Researcher: The target is a DUF3168 domain-containing protein from Rhizorhabdus.

Target sequence: MEEWLRAKMLASAGITAIAGNHVDWGLRPAGDQMPGIGLTVISNPLARRMTGKPTWRDARVQADCWATTPGEAIRLGRAIEDQFEGLRETVDGKKYRVFVIDADGKTEPDAARIAHRAQVDLRISYQV

Starting nanobody, numbered sequentially along the chain: QVQLVESGGGVVQAGGSLRLSCAASGSISRVKDMAWYRQAPGNVRRLVAAIHEDGSLTNYEDSVRGRFTISRDNAENTVSLQMNSLKPEDTAIYYCNVLYRSRSGGDLEASWGQGTQVTVSS

Predicted complex (target, then binder):
């Protein structure tokens, strides 16, 4: 799931026009890494309902969109929403489904540099 | 239902050129980003190039920048990859990927072509 999500973000022309290649798990952009996206798995429980059904996971992933202006951070968050809201894809017979479950903007106070963050939360249901 | 028809693969000598094409047809209300990926033997499928819905933004893998050009024709829902100055390391199965919304409810979907082989001999 992690490699799939990062690769899909880097395949988005809308995301990369803002963030370039600064999209990674645990990324905390600084200096010339802005704009950028830090990805964090919040939870990834195994979803089991019935014997004989395919095994699924329901991941919650937080995407932190960092930029030097609030408008740019918000536009990066919108580019994620545009790429992922309601997305369905099958890769090597395994299904992925993505929903955007929250989006938020925030100014980082008291930082040595001005940094703005828009947060986008994703639910990713996928077969294992 | 969407069908992707890929063409343009083949065998060429190093330094040669190929042009790949992928046409999307079927129940499509809006085609969004279109992309080319490649998979070399024993490796994962990796992005080669992507192009935004309106054609104004592109992204390229570093190893192909300046040699490959992605383009799209929105009237035909077609994405193409012009590959110049081909190298043996460009040998792979090339796949198109199309992000789109279907007409029946606005679901966002990404679909893959079946792949076309590109072989660059040294």
């Amino acid at each position: 799931m992690e490699e799939w999500l990062r690769a899909k973000m880097l395949a988005s022309a809308g995301i990369t026009a803002i963030a370039g290649n600064h999209v990674d798990w645990g990324l905390r952009p600084a200096g010339d890494q802005m704009p950028g996206i830090g990805l964090t798995v919040i939870s990834n429980p195994l979803a089991r309902r019935m014997t004989g059904k395919p095994t699924w996971r329901d991941a919650r992933v937080q995407a932190d969109c960092w930029a030097t202006t609030p408008g740019e951070a918000i536009r990066l968050g919108r580019a994620i929403e545009d790429q992922f809201e309601g997305l369905r894809e099958t890769v090597d017979g395994k299904k992925y489904r993505v929903f955007v479950i929250d989006a938020d903007g925030k100014t980082e106070p008291d930082a040595a540099r001005i940094a703005h963050r828009a947060q986008v939360d994703l639910r990713i249901s996928y077969q294992v | 239902q969407v069908q992707l028809v890929e063409s343009g693969g083949g065998v060429v000598q190093a330094g040669g050129s190929l042009r790949l094409s992928c046409a999307a047809s079927g129940s499509i209300s809006r085609v969004k980003d279109m992309a080319w990926y490649r998979q070399a033997p024993g490796n994962v499928r990796r992005l080669v190039a992507a192009i935004h819905e309106d054609g104004s933004l592109t992204n390229y893998e570093d190893s192909v920048r300046g040699r490959f050009t992605i383009s799209r024709d929105n009237a035909e829902n077609t994405v193409s990859l012009q590959m110049n100055s081909l190298k043996p390391e460009d040998t792979a199965i090339y796949y198109c990927n199309v992000l789109y919304r279907s007409r029946s409810g606005g679901d966002l979907e990404a679909s893959w072509g079946q792949g076309t082989q590109v072989t660059v001999s040294s």

Modeller: Every structure and outcome here is a computed prediction, and nothing is measured.

Researcher: What happens with L57->S/L108->F, in the nanobody's CDR2 and CDR3?

Modeller: The design ranks worse than the start. Binder L57 packs against the target's helical A17, while serine only grazes A13. Binder L108 packs against target F84 and L87 and shares a backbone hydrogen bond with R88, whereas phenylalanine merely brushes L87 and R88. Some packing appears elsewhere, but binder D107 loses its salt bridge to target R88. Either substitution could be responsible, and the start remains the current lead.

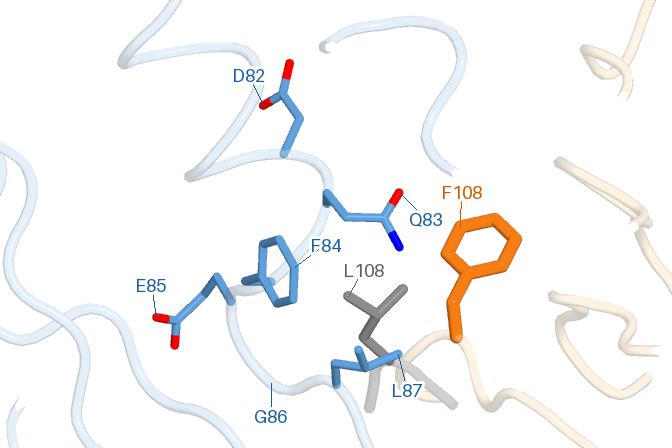
L108->F near target F84 and L87, with the old side chain gray, the new one orange and target residues blue. These views use one predicted model apiece and draw its polar contacts as dashes; a bond that most other predictions lack is treated as absent in the text.

Researcher: And R101->K, in CDR3?

Modeller: The prediction is essentially unchanged. Neither side chain makes lasting contact with the target, and both are positively charged, so there is probably little to alter. R101 stays.

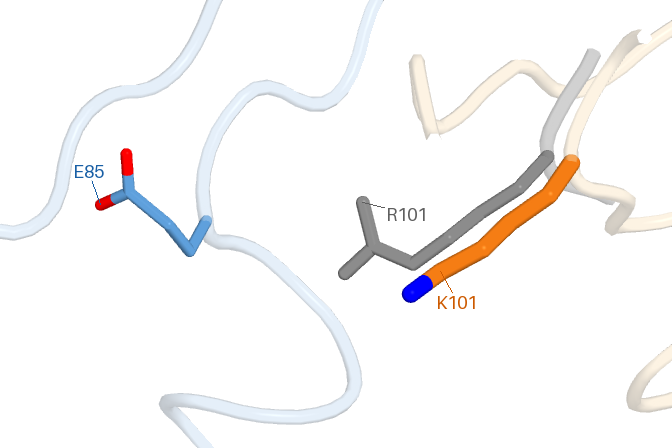
R101->K with target E85.

Researcher: What about L57->F/N59->Q, both in CDR2?

Modeller: This comes out far behind, with no reliable placement on the target. In the current lead, binder L57 rests on target A17, and N59 packs against T16 while hydrogen bonding to the backbone of L10. A bulky ring or a longer amide might disturb that fit along the helix, but their effects cannot be separated.

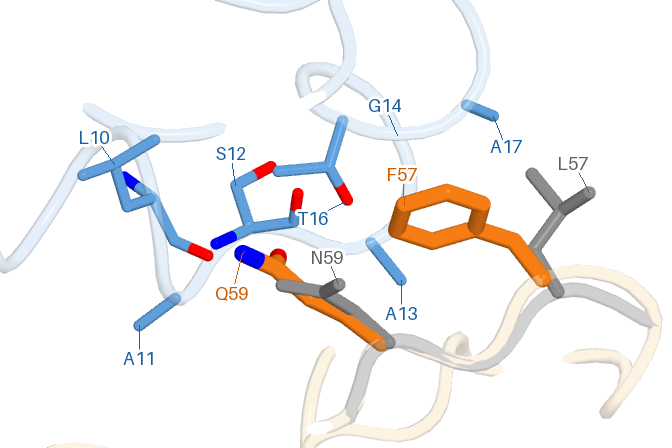
L57->F/N59->Q overlaid on the earlier pose, near target L10, T16 and A17.

Researcher: How does D33->W/A110->F, in CDR1 and CDR3, fare?

Modeller: It is computed to be strongly unfavorable, and the binding pose becomes uncertain. Binder D33 hydrogen bonds to the backbone of target A13. Binder A110 pairs its backbone with target R88 and packs against E89, both in a strand. Residues this close to the target's main chain may have no room for aromatic rings.

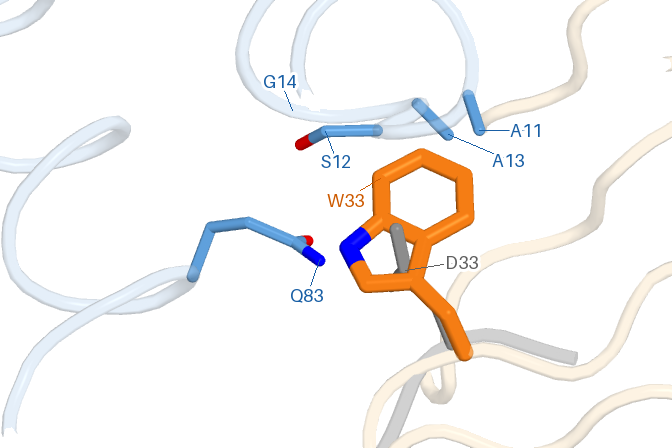
D33->W overlaid on the earlier pose, near target A11, A13 and Q83.

Researcher: What does I51->F do in CDR2?

Modeller: The design ranks far worse, with no dependable pose. Binder I51 hardly reaches target A13, so its contacts don't explain this. The position usually points into a nanobody's core, where a ring might distort CDR2.

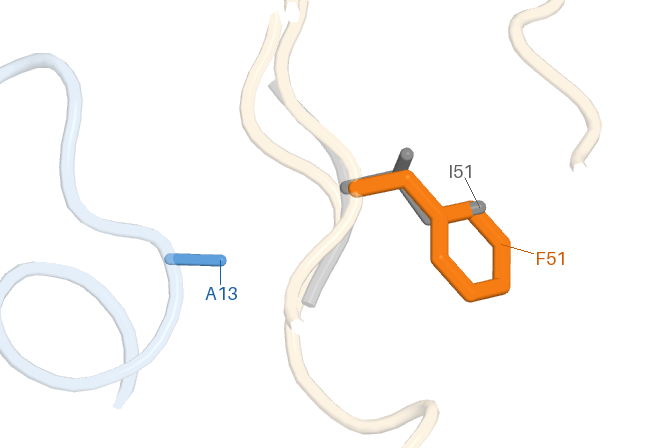
I51->F overlaid on the earlier pose, with target A13.

Researcher: And L108->E, in CDR3?

Modeller: The modelled interface deteriorates sharply, leaving no trustworthy arrangement. Glutamate replaces the leucine that lies against target F84 and L87. Burying a charge on that hydrophobic patch would cost it its surrounding water, which plausibly explains the result.

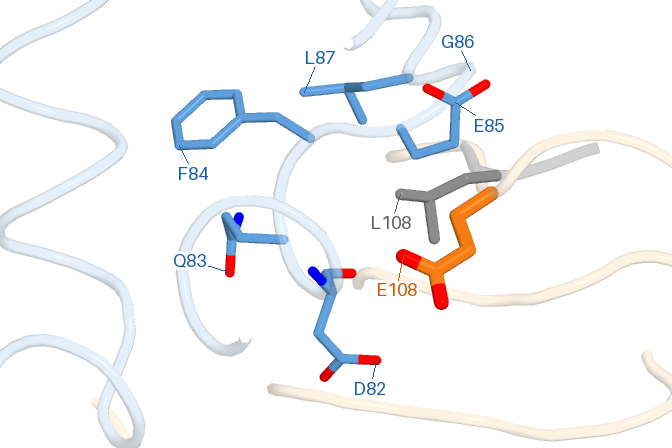
L108->E overlaid on the earlier pose, near target F84 and L87.

Researcher: What about its neighbor, E109->R?

Modeller: That comes out ahead in the prediction and becomes the current lead. Binder E109 only skims target L87 and R88, while arginine packs against R88 despite their like charges. Binder L47, A50 and H52 gain packing on target L10, A11 and A13, respectively, although D107 loses its salt bridge to R88. The added packing may outweigh the poorer charge match.

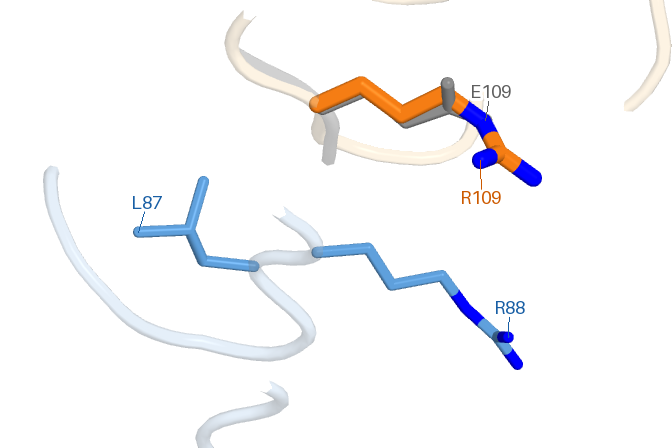
E109->R with target L87 and R88.

Researcher: How does G55->P/R109->E, in CDR2 and CDR3, compare?

Modeller: The modelled interface improves, making this the current lead. The restored E109 forms a salt bridge with target R88 in place of the like-charge pairing. Meanwhile, binder R45 and R46 lose salt bridges to target D92 and E3, and L47 loses its packing on L10.

Only G55->P now distinguishes this design from the start, so proline accounts for the gain over that sequence. Neither glycine nor proline steadily touches the target, so the benefit may come from stiffening the loop.

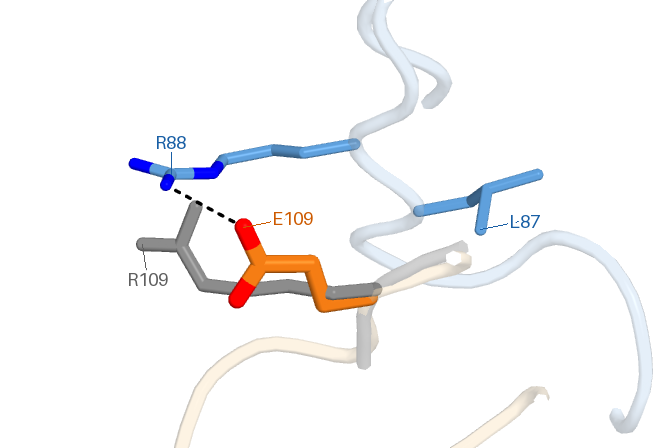
R109->E with target L87 and R88.

Researcher: What happens with T58->F/R101->M, in the same two loops?

Modeller: It ranks much worse. Binder position 58 just grazes target A13 with either side chain, and methionine loses the faint contact R101 has with target E85 in the current lead. Binder K32 gains a hydrogen bond to the backbone of target D82. These small shifts don't account for so large a drop.

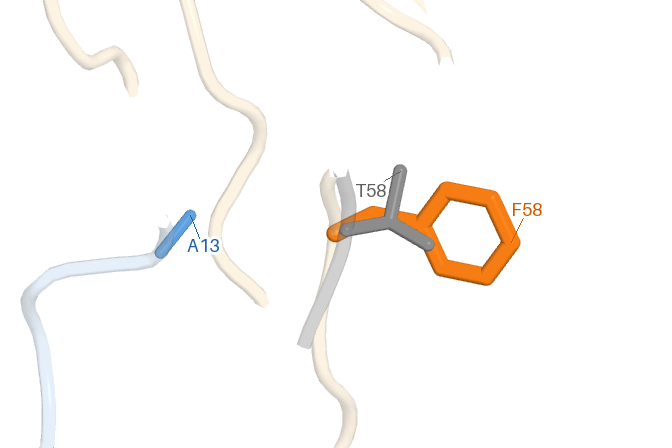
T58->F with target A13.

Researcher: And D33->N/A110->E, in CDR1 and CDR3?

Modeller: The pair is computed to be very unfavorable, and no convincing pose emerges. Binder D33 bonds to the backbone of target A13, and asparagine is similar in shape. Glutamate, however, replaces the small A110 with a longer, negative side chain beside target E89. That makes it the likelier problem, though this design alone cannot show it.

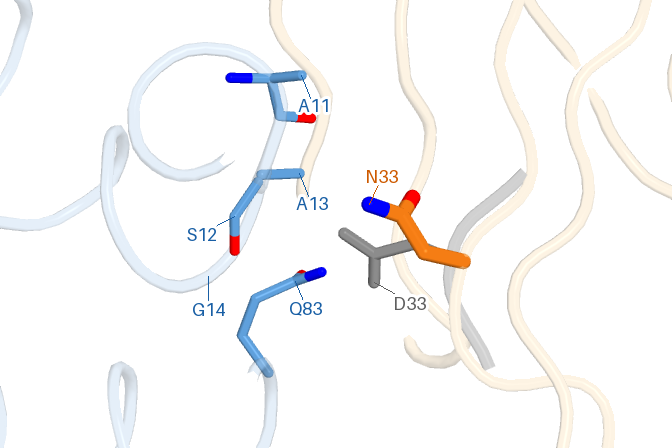
D33->N overlaid on the earlier pose, near target A11 and A13.

Researcher: What about D33->N/D107->E?

Modeller: This ranks better and is carried forward as the current lead. Binder N33 hydrogen bonds to the backbones of both target A11 and A13, where aspartate reaches only A13. An amide can donate hydrogen bonds as well as accept them, which may suit this stretch. In CDR3, D107 only brushes target G86, R88 and R97, while the longer E107 forms a salt bridge with R88.

Binder H52 and L99 also gain packing on target G14 and Q83, while binder N97 loses its hydrogen bond to K8. Neither substitution can take sole credit, but N33 is evidently tolerated, which points to A110->E in the previous design.

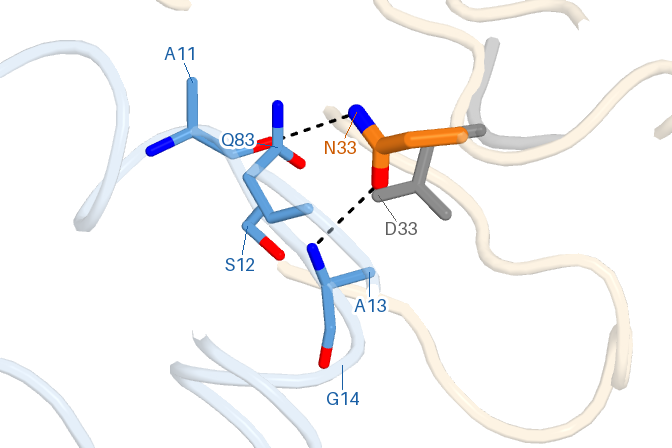
D33->N near target A11 and A13.

Researcher: How does L108->Y fare in CDR3?

Modeller: It falls far behind in the prediction. Tyrosine only skims target G86, L87 and R88, giving up leucine's packing on F84 and L87 and its backbone bond to R88. Contacts with target A13, G14 and A17 are lost too, despite gains at Q83, K8 and E89. As with phenylalanine, a flat ring seems a poor fit where branched leucine sits.

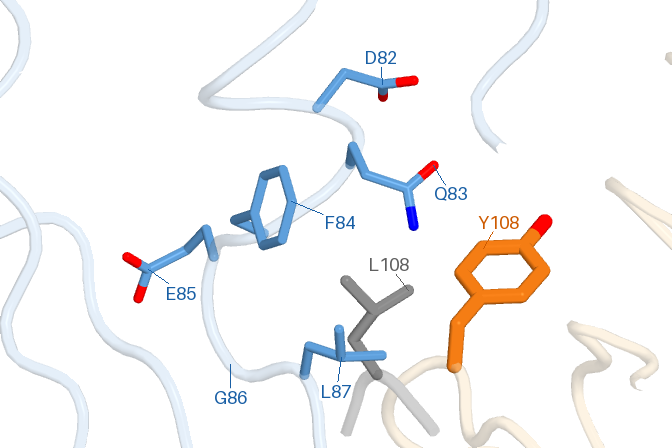
L108->Y near target F84, G86 and L87.

Researcher: And A110->H, further along that loop?

Modeller: The modelled interface deteriorates severely, and the nanobody has no well-defined placement. This lone substitution shows that position 110 is sensitive in itself. Alanine's methyl group probably fits against target E89 while letting the backbone pair with R88, and histidine may be too large to allow that.

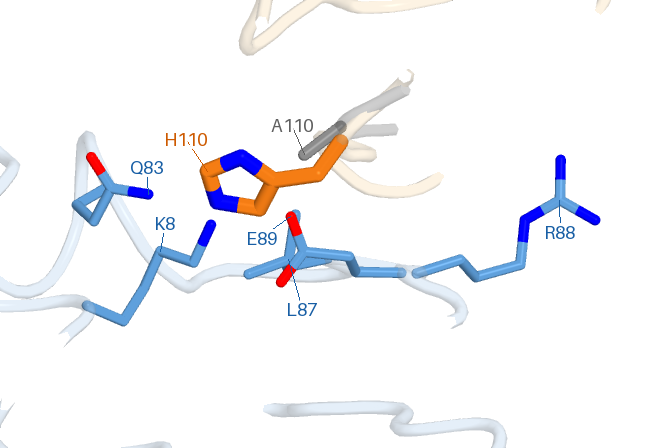
A110->H overlaid on the earlier pose, near target R88 and E89.

Researcher: What does L57->K/E109->D do, in CDR2 and CDR3?

Modeller: It ranks far worse. Binder K57 still packs against target A17. D109 packs against target R88 and forms a salt bridge with it, where E109 makes only glancing contact in the current lead, and E107 adds packing there too. The contacts don't explain the loss. Placing lysine's charge at a nonpolar contact might contribute, but that is untested alone.

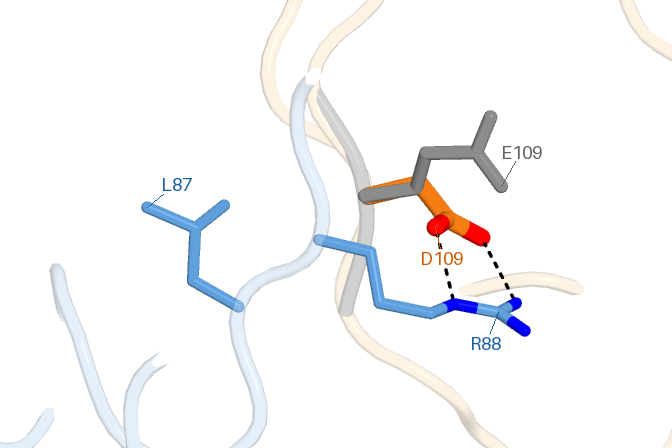
E109->D with target L87 and R88.

Researcher: What about N59->G/N97->S, also in CDR2 and CDR3?

Modeller: This is computed to be heavily unfavorable, with no reliable pose. Glycine removes the binder side chain that packs against target T16 and bonds to the backbone of L10. Serine may be too short to keep binder N97's hydrogen bond to target E89. The design may therefore lose its hold on helix and strand together.

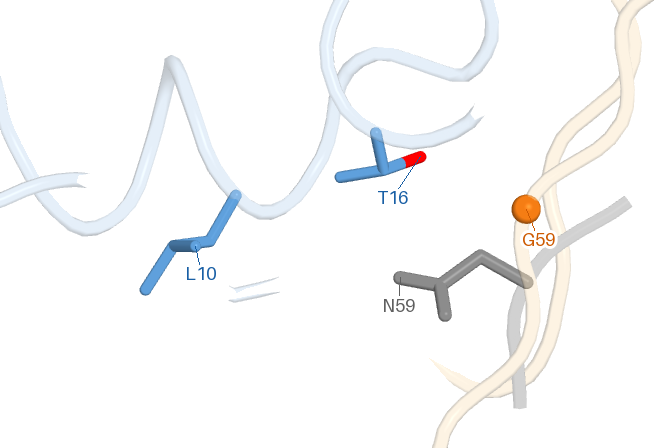
N59->G with target L10 and T16.

Researcher: And L108->V/A110->P, within CDR3?

Modeller: The design comes out far behind, and its position on the target is unresolved. Both original residues hydrogen bond to the backbone of target R88. Proline lacks the backbone NH used in strand pairing, and valine has less reach toward F84 and L87, so either could undo this contact.

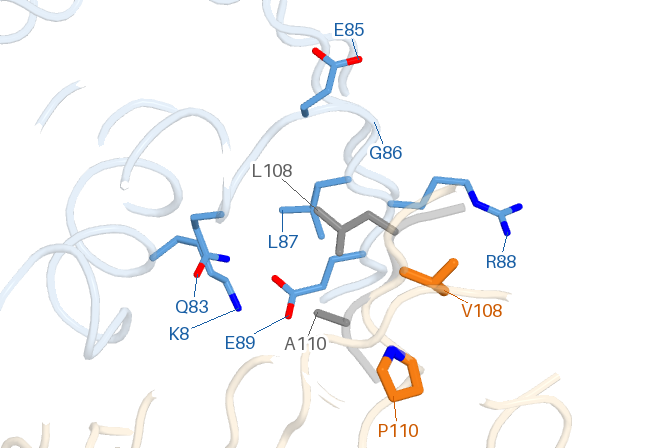
L108->V/A110->P overlaid on the earlier pose, near target L87, R88 and E89.

Researcher: How about L108->T/A110->Q?

Modeller: That ranks much worse as well, without a credible pose. Threonine offers target F84 and L87 a shorter, more polar side chain, and glutamine adds bulk beside E89. Both can form backbone hydrogen bonds, so side-chain fit seems to matter too.

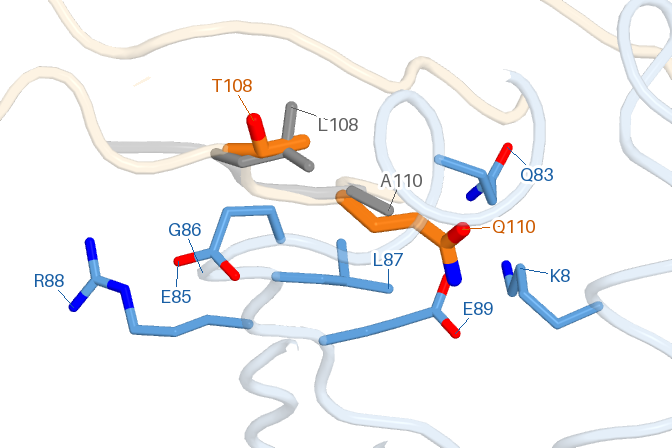
L108->T/A110->Q overlaid on the earlier pose, near target L87, R88 and E89.

Researcher: What happens with A50->I, in CDR2?

Modeller: The modelled interface deteriorates greatly, and no pose can be trusted. Binder A50 lightly touches target A11 and A13. That slight contact need not mean spare room, since isoleucine may crowd the helix or neighboring binder residues. Alanine stays.

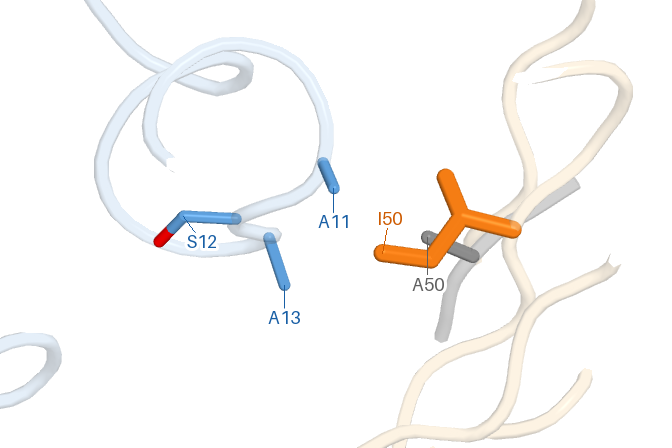
A50->I overlaid on the earlier pose, near target A11, S12 and A13.

Researcher: Which design is best overall?

Modeller: The one carrying D33->N/G55->P/D107->E. It ranks far better than the start, and its interface is predicted with confidence.

Final sequence: QVQLVESGGGVVQAGGSLRLSCAASGSISRVKNMAWYRQAPGNVRRLVAAIHEDPSLTNYEDSVRGRFTISRDNAENTVSLQMNSLKPEDTAIYYCNVLYRSRSGGELEASWGQGTQVTVSS

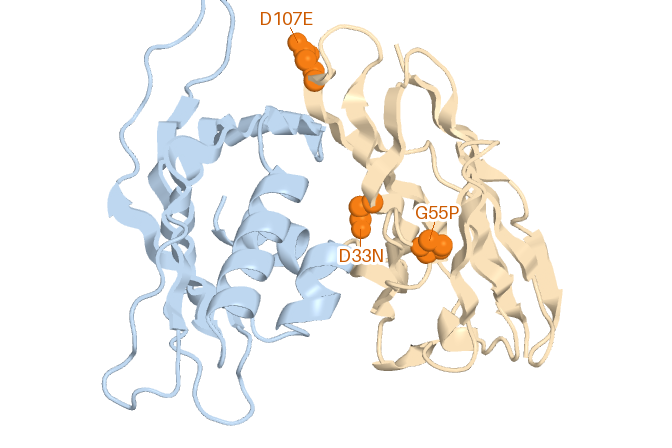
The final complex, with the target pale blue, the binder pale orange and side chains that differ from the start as orange spheres.

Researcher: What does this target want from a binder?

Modeller: The predictions favor a binder that engages both the helical region from L10 to A17 and the strand around R88. Along the strand, they favor backbone pairing through binder positions 108 and 110, with leucine against target F84 and L87 and a small alanine against E89. Binder E107 supplies a negative charge for target R88, while N97 and framework W112 hydrogen bond to E89. Nearby, binder K32 forms a salt bridge with target D82, and L99 packs against Q83.

On the helical side, the favored design uses short amides, binder N33 and N59, to bond to the target's backbone. Binder L47, H52 and L57 pack against small target residues, and P55 appears to help indirectly.

The predictions argue against rings or an acidic side chain at binder 108, and against added bulk at 50, 51 or 110. Evidence for keeping L57 and N59 comes only from paired substitutions. An extra salt bridge alone does not ensure better predicted binding.